Scientist: How does the starting design sit on its target, an RNase H type-1 domain-containing protein?

Target: MTQVYIDAATRQDPLQSACGIIFRHDSDIVEYGEYLGDIDNHHAEWQSLIIALRLSLQNNYTSLLIKTDSKIVADSIHKKFVRKEAYKIYLQEYLALEPQFELVIIDWIPRTENKHADTIARRTLNRYS

Starting 85-residue minibinder: FDFAAFIRDGEAELRRIYEANLRRAGSGSGRHLRRIEEKYLRRLRLFRELMRDLEENYAGSPELEGKAQYILDKFLAALARPVPQ

Colleague: All structures and binding effects here are computed, not measured. The binder's third helix lies against a target strand. Its Ile71, Lys74 and Phe75 gather around target Ile105, with Phe75 also reaching target Leu103. Binder Tyr70 rests on target His78 and hydrogen-bonds to the target's Ile106 backbone. Binder Arg42, Lys67 and Lys74 form salt bridges with target Glu102, Asp107 and Glu98, respectively.

Scientist: With that as the baseline, what does L46Y/Y70S do?

Colleague: Binder Leu46 has no stable contact, while Tyr70 holds target His78 and Ile106. The pair underperforms in silico. Tyr46 meets target Met1 and Ser63, but Ser70 loses contact and the binder shifts. Losing the ring at 70 may be responsible, though neither substitution is isolated.

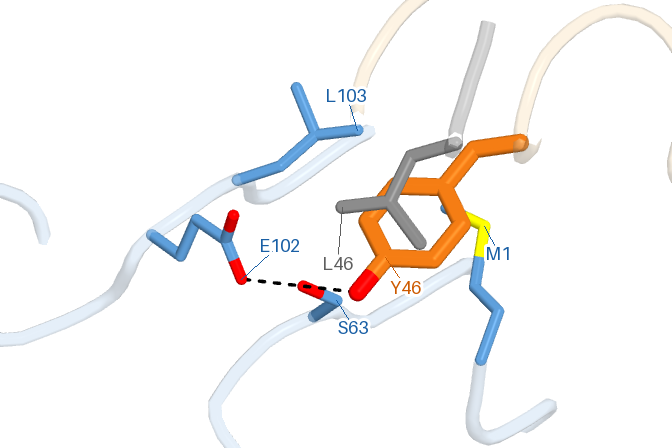
L46Y, old side chain gray and new orange, with target Met1, Ser63, Glu102 and Leu103 in blue. Each close-up shows one of several predicted models, with close polar atoms joined by dashes; the discussion ignores those that don't recur across predictions.

Scientist: What about K67Q/A78T?

Colleague: Binder Lys67 pairs with target Asp107, and Ala78 grazes target Leu103. Predicted binding is essentially unchanged. Gln67 gives up the salt bridge, perhaps offset by Thr78 packing against target Leu103 and binder Glu63 against target Trp108.

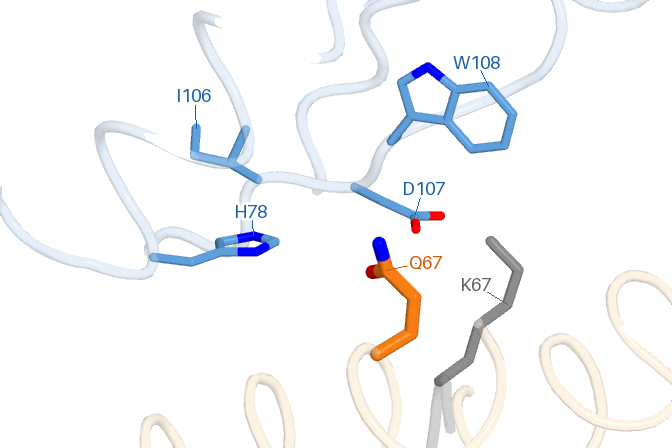
K67Q with target His78, Ile106, Asp107 and Trp108.

Scientist: And E49F/Y70L?

Colleague: Binder Glu49 has no regular partner; Tyr70 engages target His78 and Ile106. The modelled interaction gets weaker. Phe49 only brushes target Gln3. Leu70 still meets His78 but has no hydroxyl for the backbone hydrogen bond, a plausible cost.

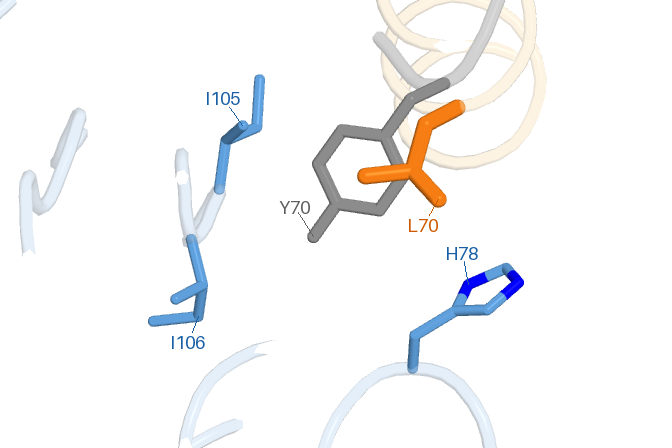
Y70L with target His78, Ile105 and Ile106.

Scientist: What happens with K74I?

Colleague: Binder Lys74 bridges to target Glu98 and leans on target Ile105. The substitution is predicted to be harmless. Ile74 covers target Leu103 and Ile105, while binder Arg81 takes over the bridge, which may compensate.

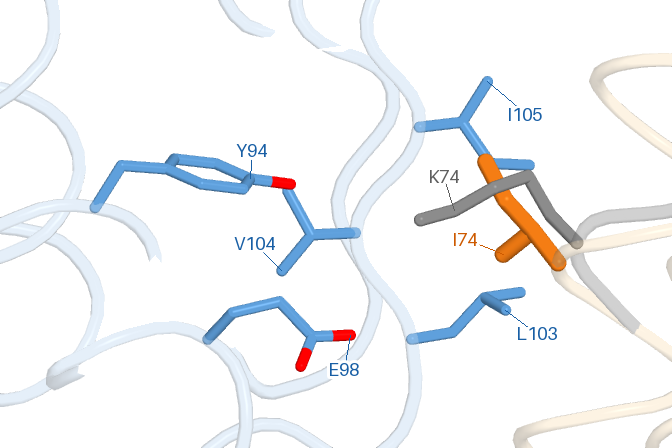
K74I with target Glu98, Leu103 and Ile105.

Scientist: And reversing the charge, with K74E?

Colleague: This replaces the same lysine beside target Glu98 and Ile105, and scores level with the baseline. Glu74 keeps the Ile105 contact and pairs with target Lys80, while binder Arg81 pairs with Glu98. Those bridges may balance the repulsion between Glu74 and Glu98.

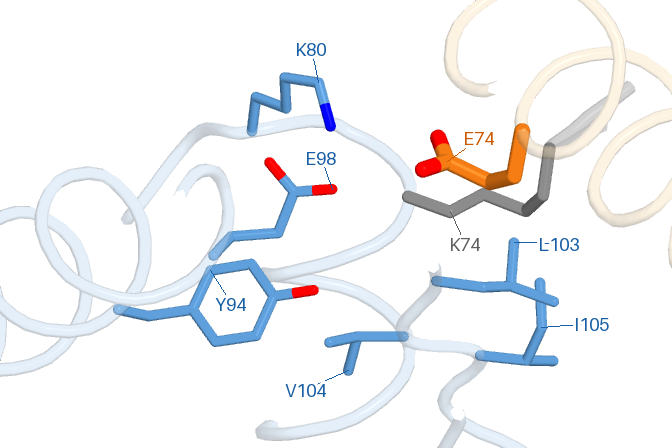
K74E with target Lys80, Glu98 and Ile105.

Scientist: How does K74L compare?

Colleague: Again the lysine touching target Glu98 and Ile105 goes, and predicted binding is weaker. Binder Arg81 picks up the bridge here too, and Leu74 retains Ile105. It lacks isoleucine's contact with target Leu103 and glutamate's with target Lys80, so it may recover less.

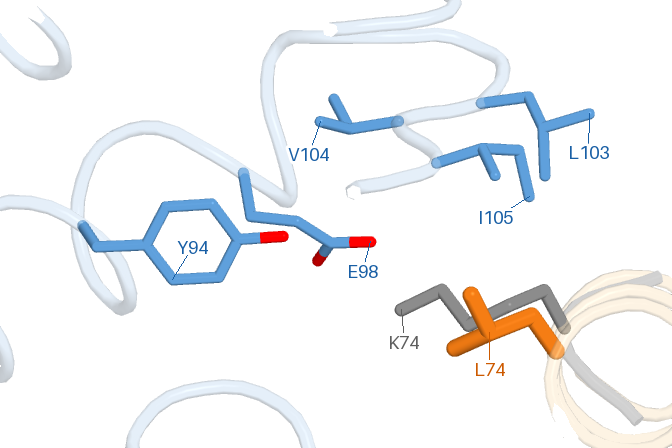
K74L with target Glu98, Leu103 and Ile105.

Scientist: What does R42Q/Y70F do?

Colleague: Binder Arg42 pairs with target Glu102, and Tyr70 contacts target His78 and Ile106. This step scores below the baseline. Its placement is too uncertain to read contacts from. Removing the charge, the hydroxyl or both could be the cause.

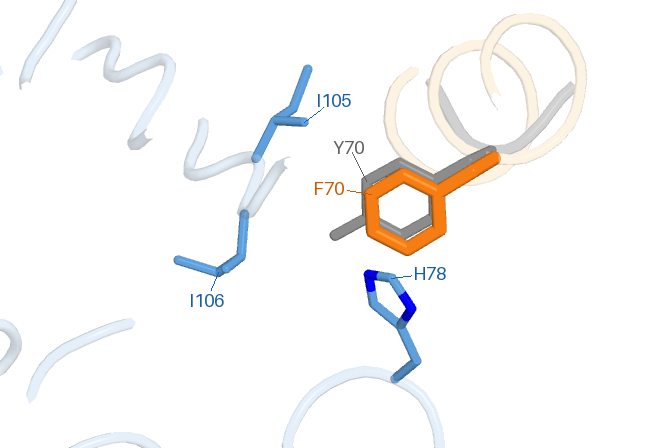
Y70F with target His78, Ile105 and Ile106.

Scientist: And L46N/R81H?

Colleague: Neither binder Leu46 nor Arg81, in a loop, consistently touches the target. The modelled interaction holds steady. Asn46 meets target Met1, apparently adding little, and His81 stays free. The starting design remains the baseline.

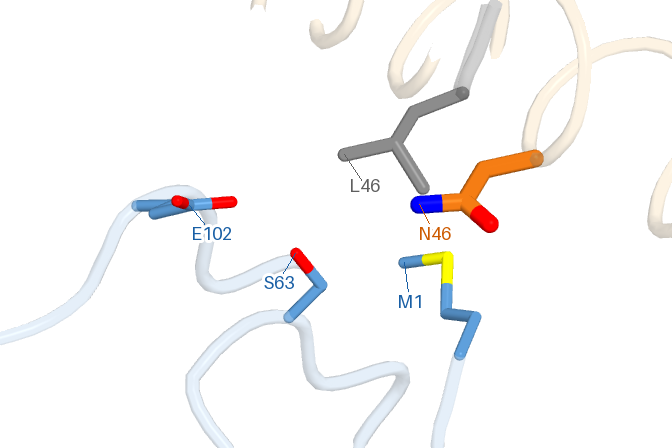
L46N with target Met1, Ser63 and Glu102.

Scientist: What about D53Y?

Colleague: Asp53, on the binder's second helix, has no lasting contact. The variant outperforms the baseline in silico by a wide margin and replaces it. Tyr53 lies against target Leu65, Lys67 and Asp107 and hydrogen-bonds to that aspartate, which binder Tyr58 now engages too. The ring probably fills unused surface, and removing a negative charge near Asp107 may also help.

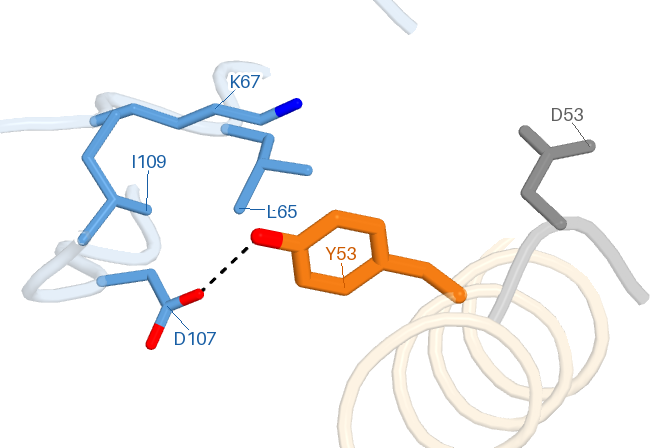
D53Y with target Leu65, Lys67, Asp107 and Ile109.

Scientist: From there, what does Y58V/I71V do?

Colleague: Binder Tyr58 hydrogen-bonds to target Asp107 and the Trp108 backbone; Ile71 sits on target Ile105. Together the substitutions are predicted to be harmful. Val58 loses contact, while Val71 still meets Ile105. Lost bonds or thinner packing could explain it, and this step cannot separate them.

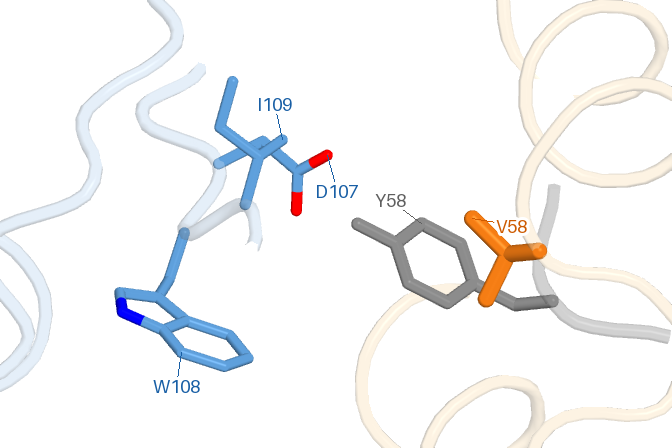
Y58V with target Asp107, Trp108 and Ile109.

Scientist: And R43H/Y58T?

Colleague: Binder Arg43 touches target Glu102 and bonds to its backbone; Tyr58 holds target Asp107 and Trp108. Predicted binding is stronger, and both substitutions carry forward. His43 stays against Glu102, and Thr58 has no stable partner. Binder Lys67 gains packing against Asp107, and binder Arg81 bonds to the target's Phe101 backbone. The benefit may come from these indirect adjustments, and Tyr58's contacts appear dispensable here.

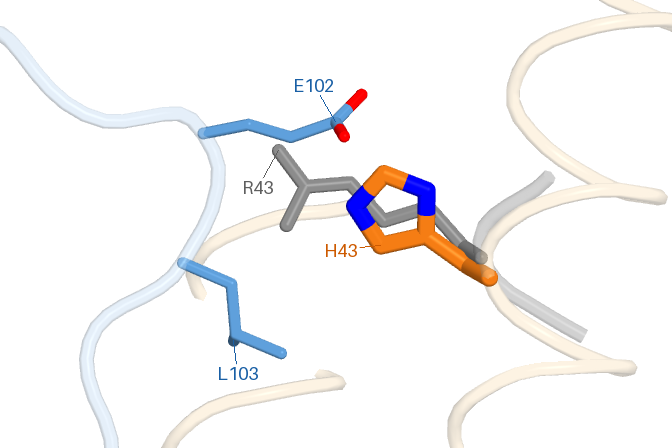
R43H with target Glu102 and Leu103.

Scientist: How does E63L/R81F fare?

Colleague: Binder Glu63 rests on target Trp108, and Arg81 bonds to the backbone of target Phe101 and Glu102. The pair scores about the same as the baseline. Leu63 keeps the packing, while Phe81 disengages. A new hydrogen bond from binder Lys74 to the target's Val104 backbone may make up the difference.

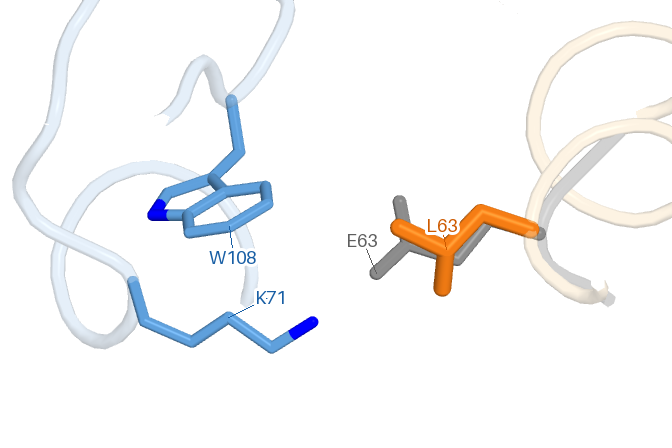
E63L with target Lys71 and Trp108.

Scientist: What about Y70Q/K74Y?

Colleague: Binder Tyr70 contacts target His78, Ile105 and the Ile106 backbone; Lys74 contacts target Glu98 and Ile105. The modelled interaction gets much weaker. Both new residues hydrogen-bond to His78, but the backbone bond is gone, and binder Leu50, Tyr53 and Lys67 lose packing on target Leu65 or Asp107. The new contacts seem to come at the expense of the wider fit.

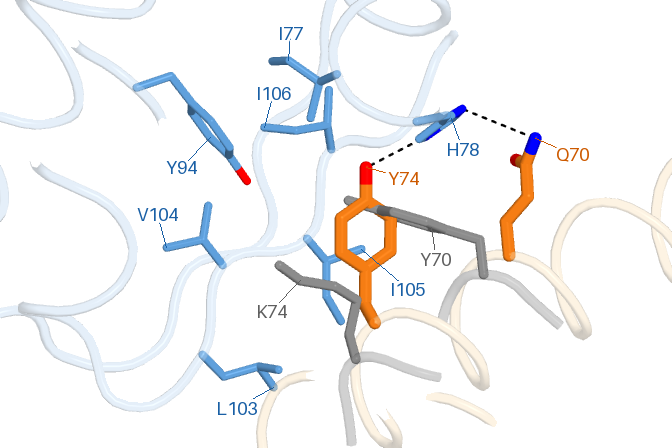
Y70Q/K74Y with target His78, Ile105 and Ile106.

Scientist: And H43L/F75V?

Colleague: Binder His43 lies against target Glu102, and Phe75 against target Leu103. This pair scores above the baseline and is kept. Leu43 and Val75 retain those partners, while binder Leu46 gains target Leu103 and binder Leu50 gains target Ile105. Less bulk at 75 might let the second helix settle closer, though neither substitution can take the credit alone.

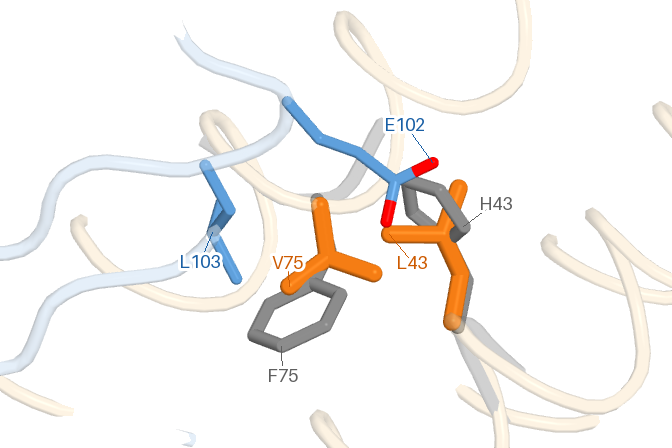
H43L/F75V with target Glu102 and Leu103.

Scientist: What does K39A/L46H do?

Colleague: Binder Lys39 skims target Glu102, and Leu46 now touches target Met1 and Leu103. Predicted binding stays about level. Ala39 is out of contact; His46 keeps the packing and hydrogen-bonds to target Ser63 and Glu102. Those bonds may only repay the cost of taking polar groups out of water.

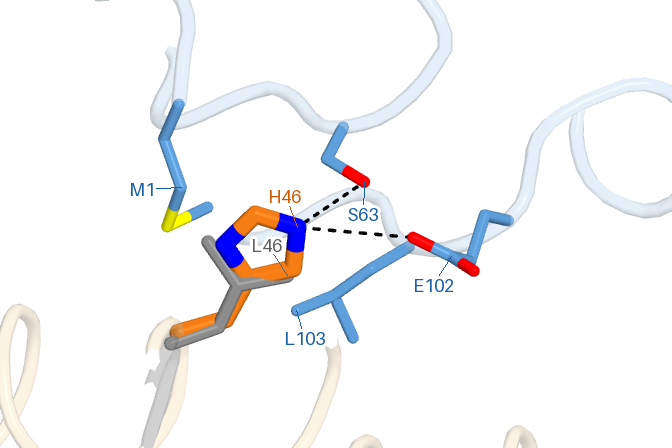
L46H with target Met1, Ser63, Glu102 and Leu103.

Scientist: How about K74E/A78H?

Colleague: Binder Lys74 engages target Glu98 and Ile105, while Ala78 just reaches target Glu102. The combination is neutral in silico. Glu74 again pairs with target Lys80 while sitting near Glu98's like charge. His78 bonds to Glu98 and the Glu102 backbone, but binder Arg81 loses its backbone bonds, so gains and losses plausibly cancel.

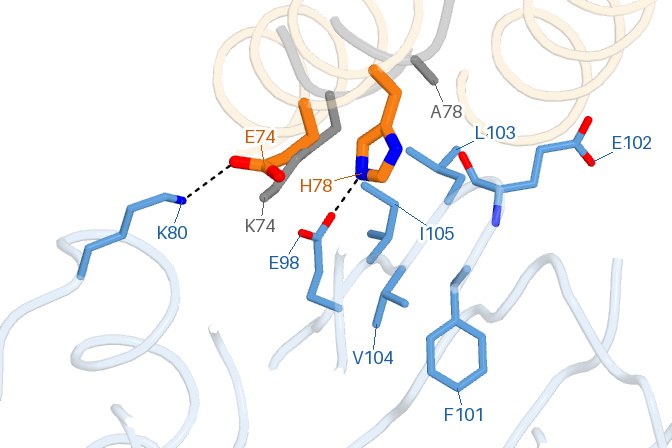
K74E/A78H with target Lys80, Glu98, Glu102 and Leu103.

Scientist: And A78S alone?

Colleague: Binder Ala78 has only that glancing contact with target Glu102. The substitution is predicted to be harmless. Ser78 adds a hydrogen bond to the Glu102 backbone, perhaps worth no more than one to water.

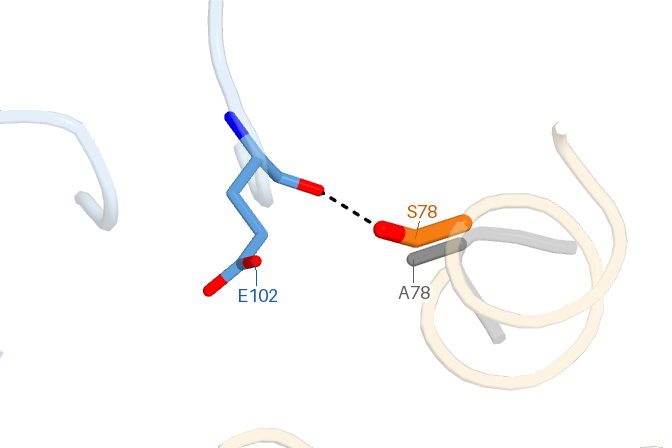
A78S with target Glu102.

Scientist: What happens with L46F?

Colleague: Binder Leu46 sits against target Met1 and Leu103. The variant scores on a par with the baseline. Phe46 keeps both and adds target Ser63, suggesting room for a ring but little reward.

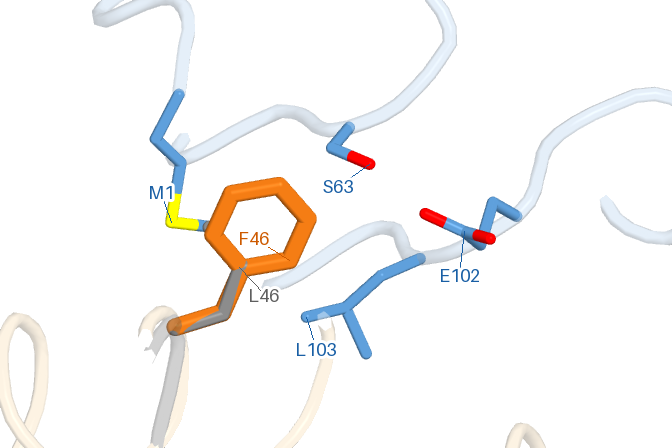
L46F with target Met1, Ser63 and Leu103.

Scientist: And L43F/L46Q?

Colleague: Binder Leu43 touches target Glu102, and Leu46 touches target Met1 and Leu103. The modelled interaction hardly changes. Phe43 stays on Glu102, while Gln46 trades its packing for a hydrogen bond to target Ser63, possibly an even exchange.

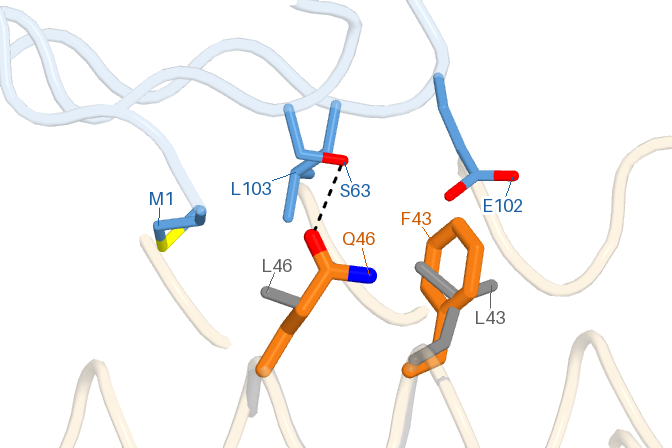
L43F/L46Q with target Met1, Ser63, Glu102 and Leu103.

Scientist: Which design comes out best overall?

Colleague: The one carrying D53Y, then R43H/Y58T, then H43L/F75V, which amounts to R43L/D53Y/Y58T/F75V. Its predicted binding is far stronger than the starting design's, and its interface is modelled with confidence.

Its sequence: FDFAAFIRDGEAELRRIYEANLRRAGSGSGRHLRRIEEKYLRLLRLFRELMRYLEENTAGSPELEGKAQYILDKVLAALARPVPQ

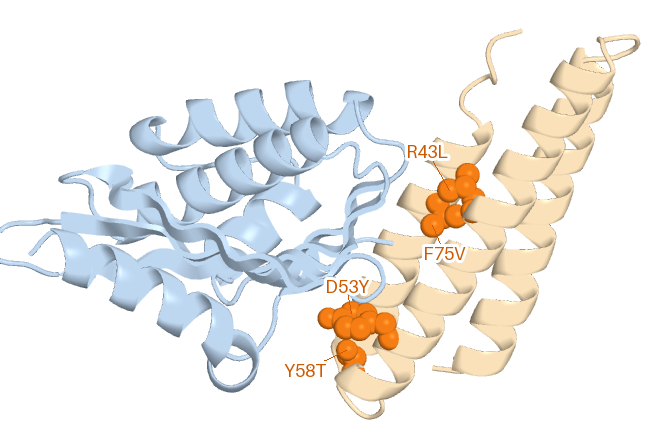
The final complex, target pale blue and binder pale orange, with side chains that differ from the start as orange spheres.

Scientist: So what does this target want from a binder?

Colleague: The predictions favor two helices covering the target strand from Glu102 to Trp108. At the center, nonpolar binder residues Leu46, Leu50, Ile71 and Val75 cover target Met1, Leu65, Leu103 and Ile105. Two binder tyrosines combine packing with hydrogen bonding: Tyr53, the clearest single gain, at target Asp107, and Tyr70 at target His78 and the Ile106 backbone. Around them, binder Arg42, Lys67 and Lys74 match target Glu102, Asp107 and Glu98, although the lysine bridges appear replaceable when other contacts compensate.

Leucine at binder position 43 and valine at 75 are favored as a pair. Positions 46 and 78 accept varied side chains, but extra hydrogen bonds there bring no predicted gain. The predictions argue against leucine at 74, the Y58V/I71V pair and especially Y70Q/K74Y. They also favor keeping Tyr70: every variant replacing it underperforms in silico, though each carries a second substitution.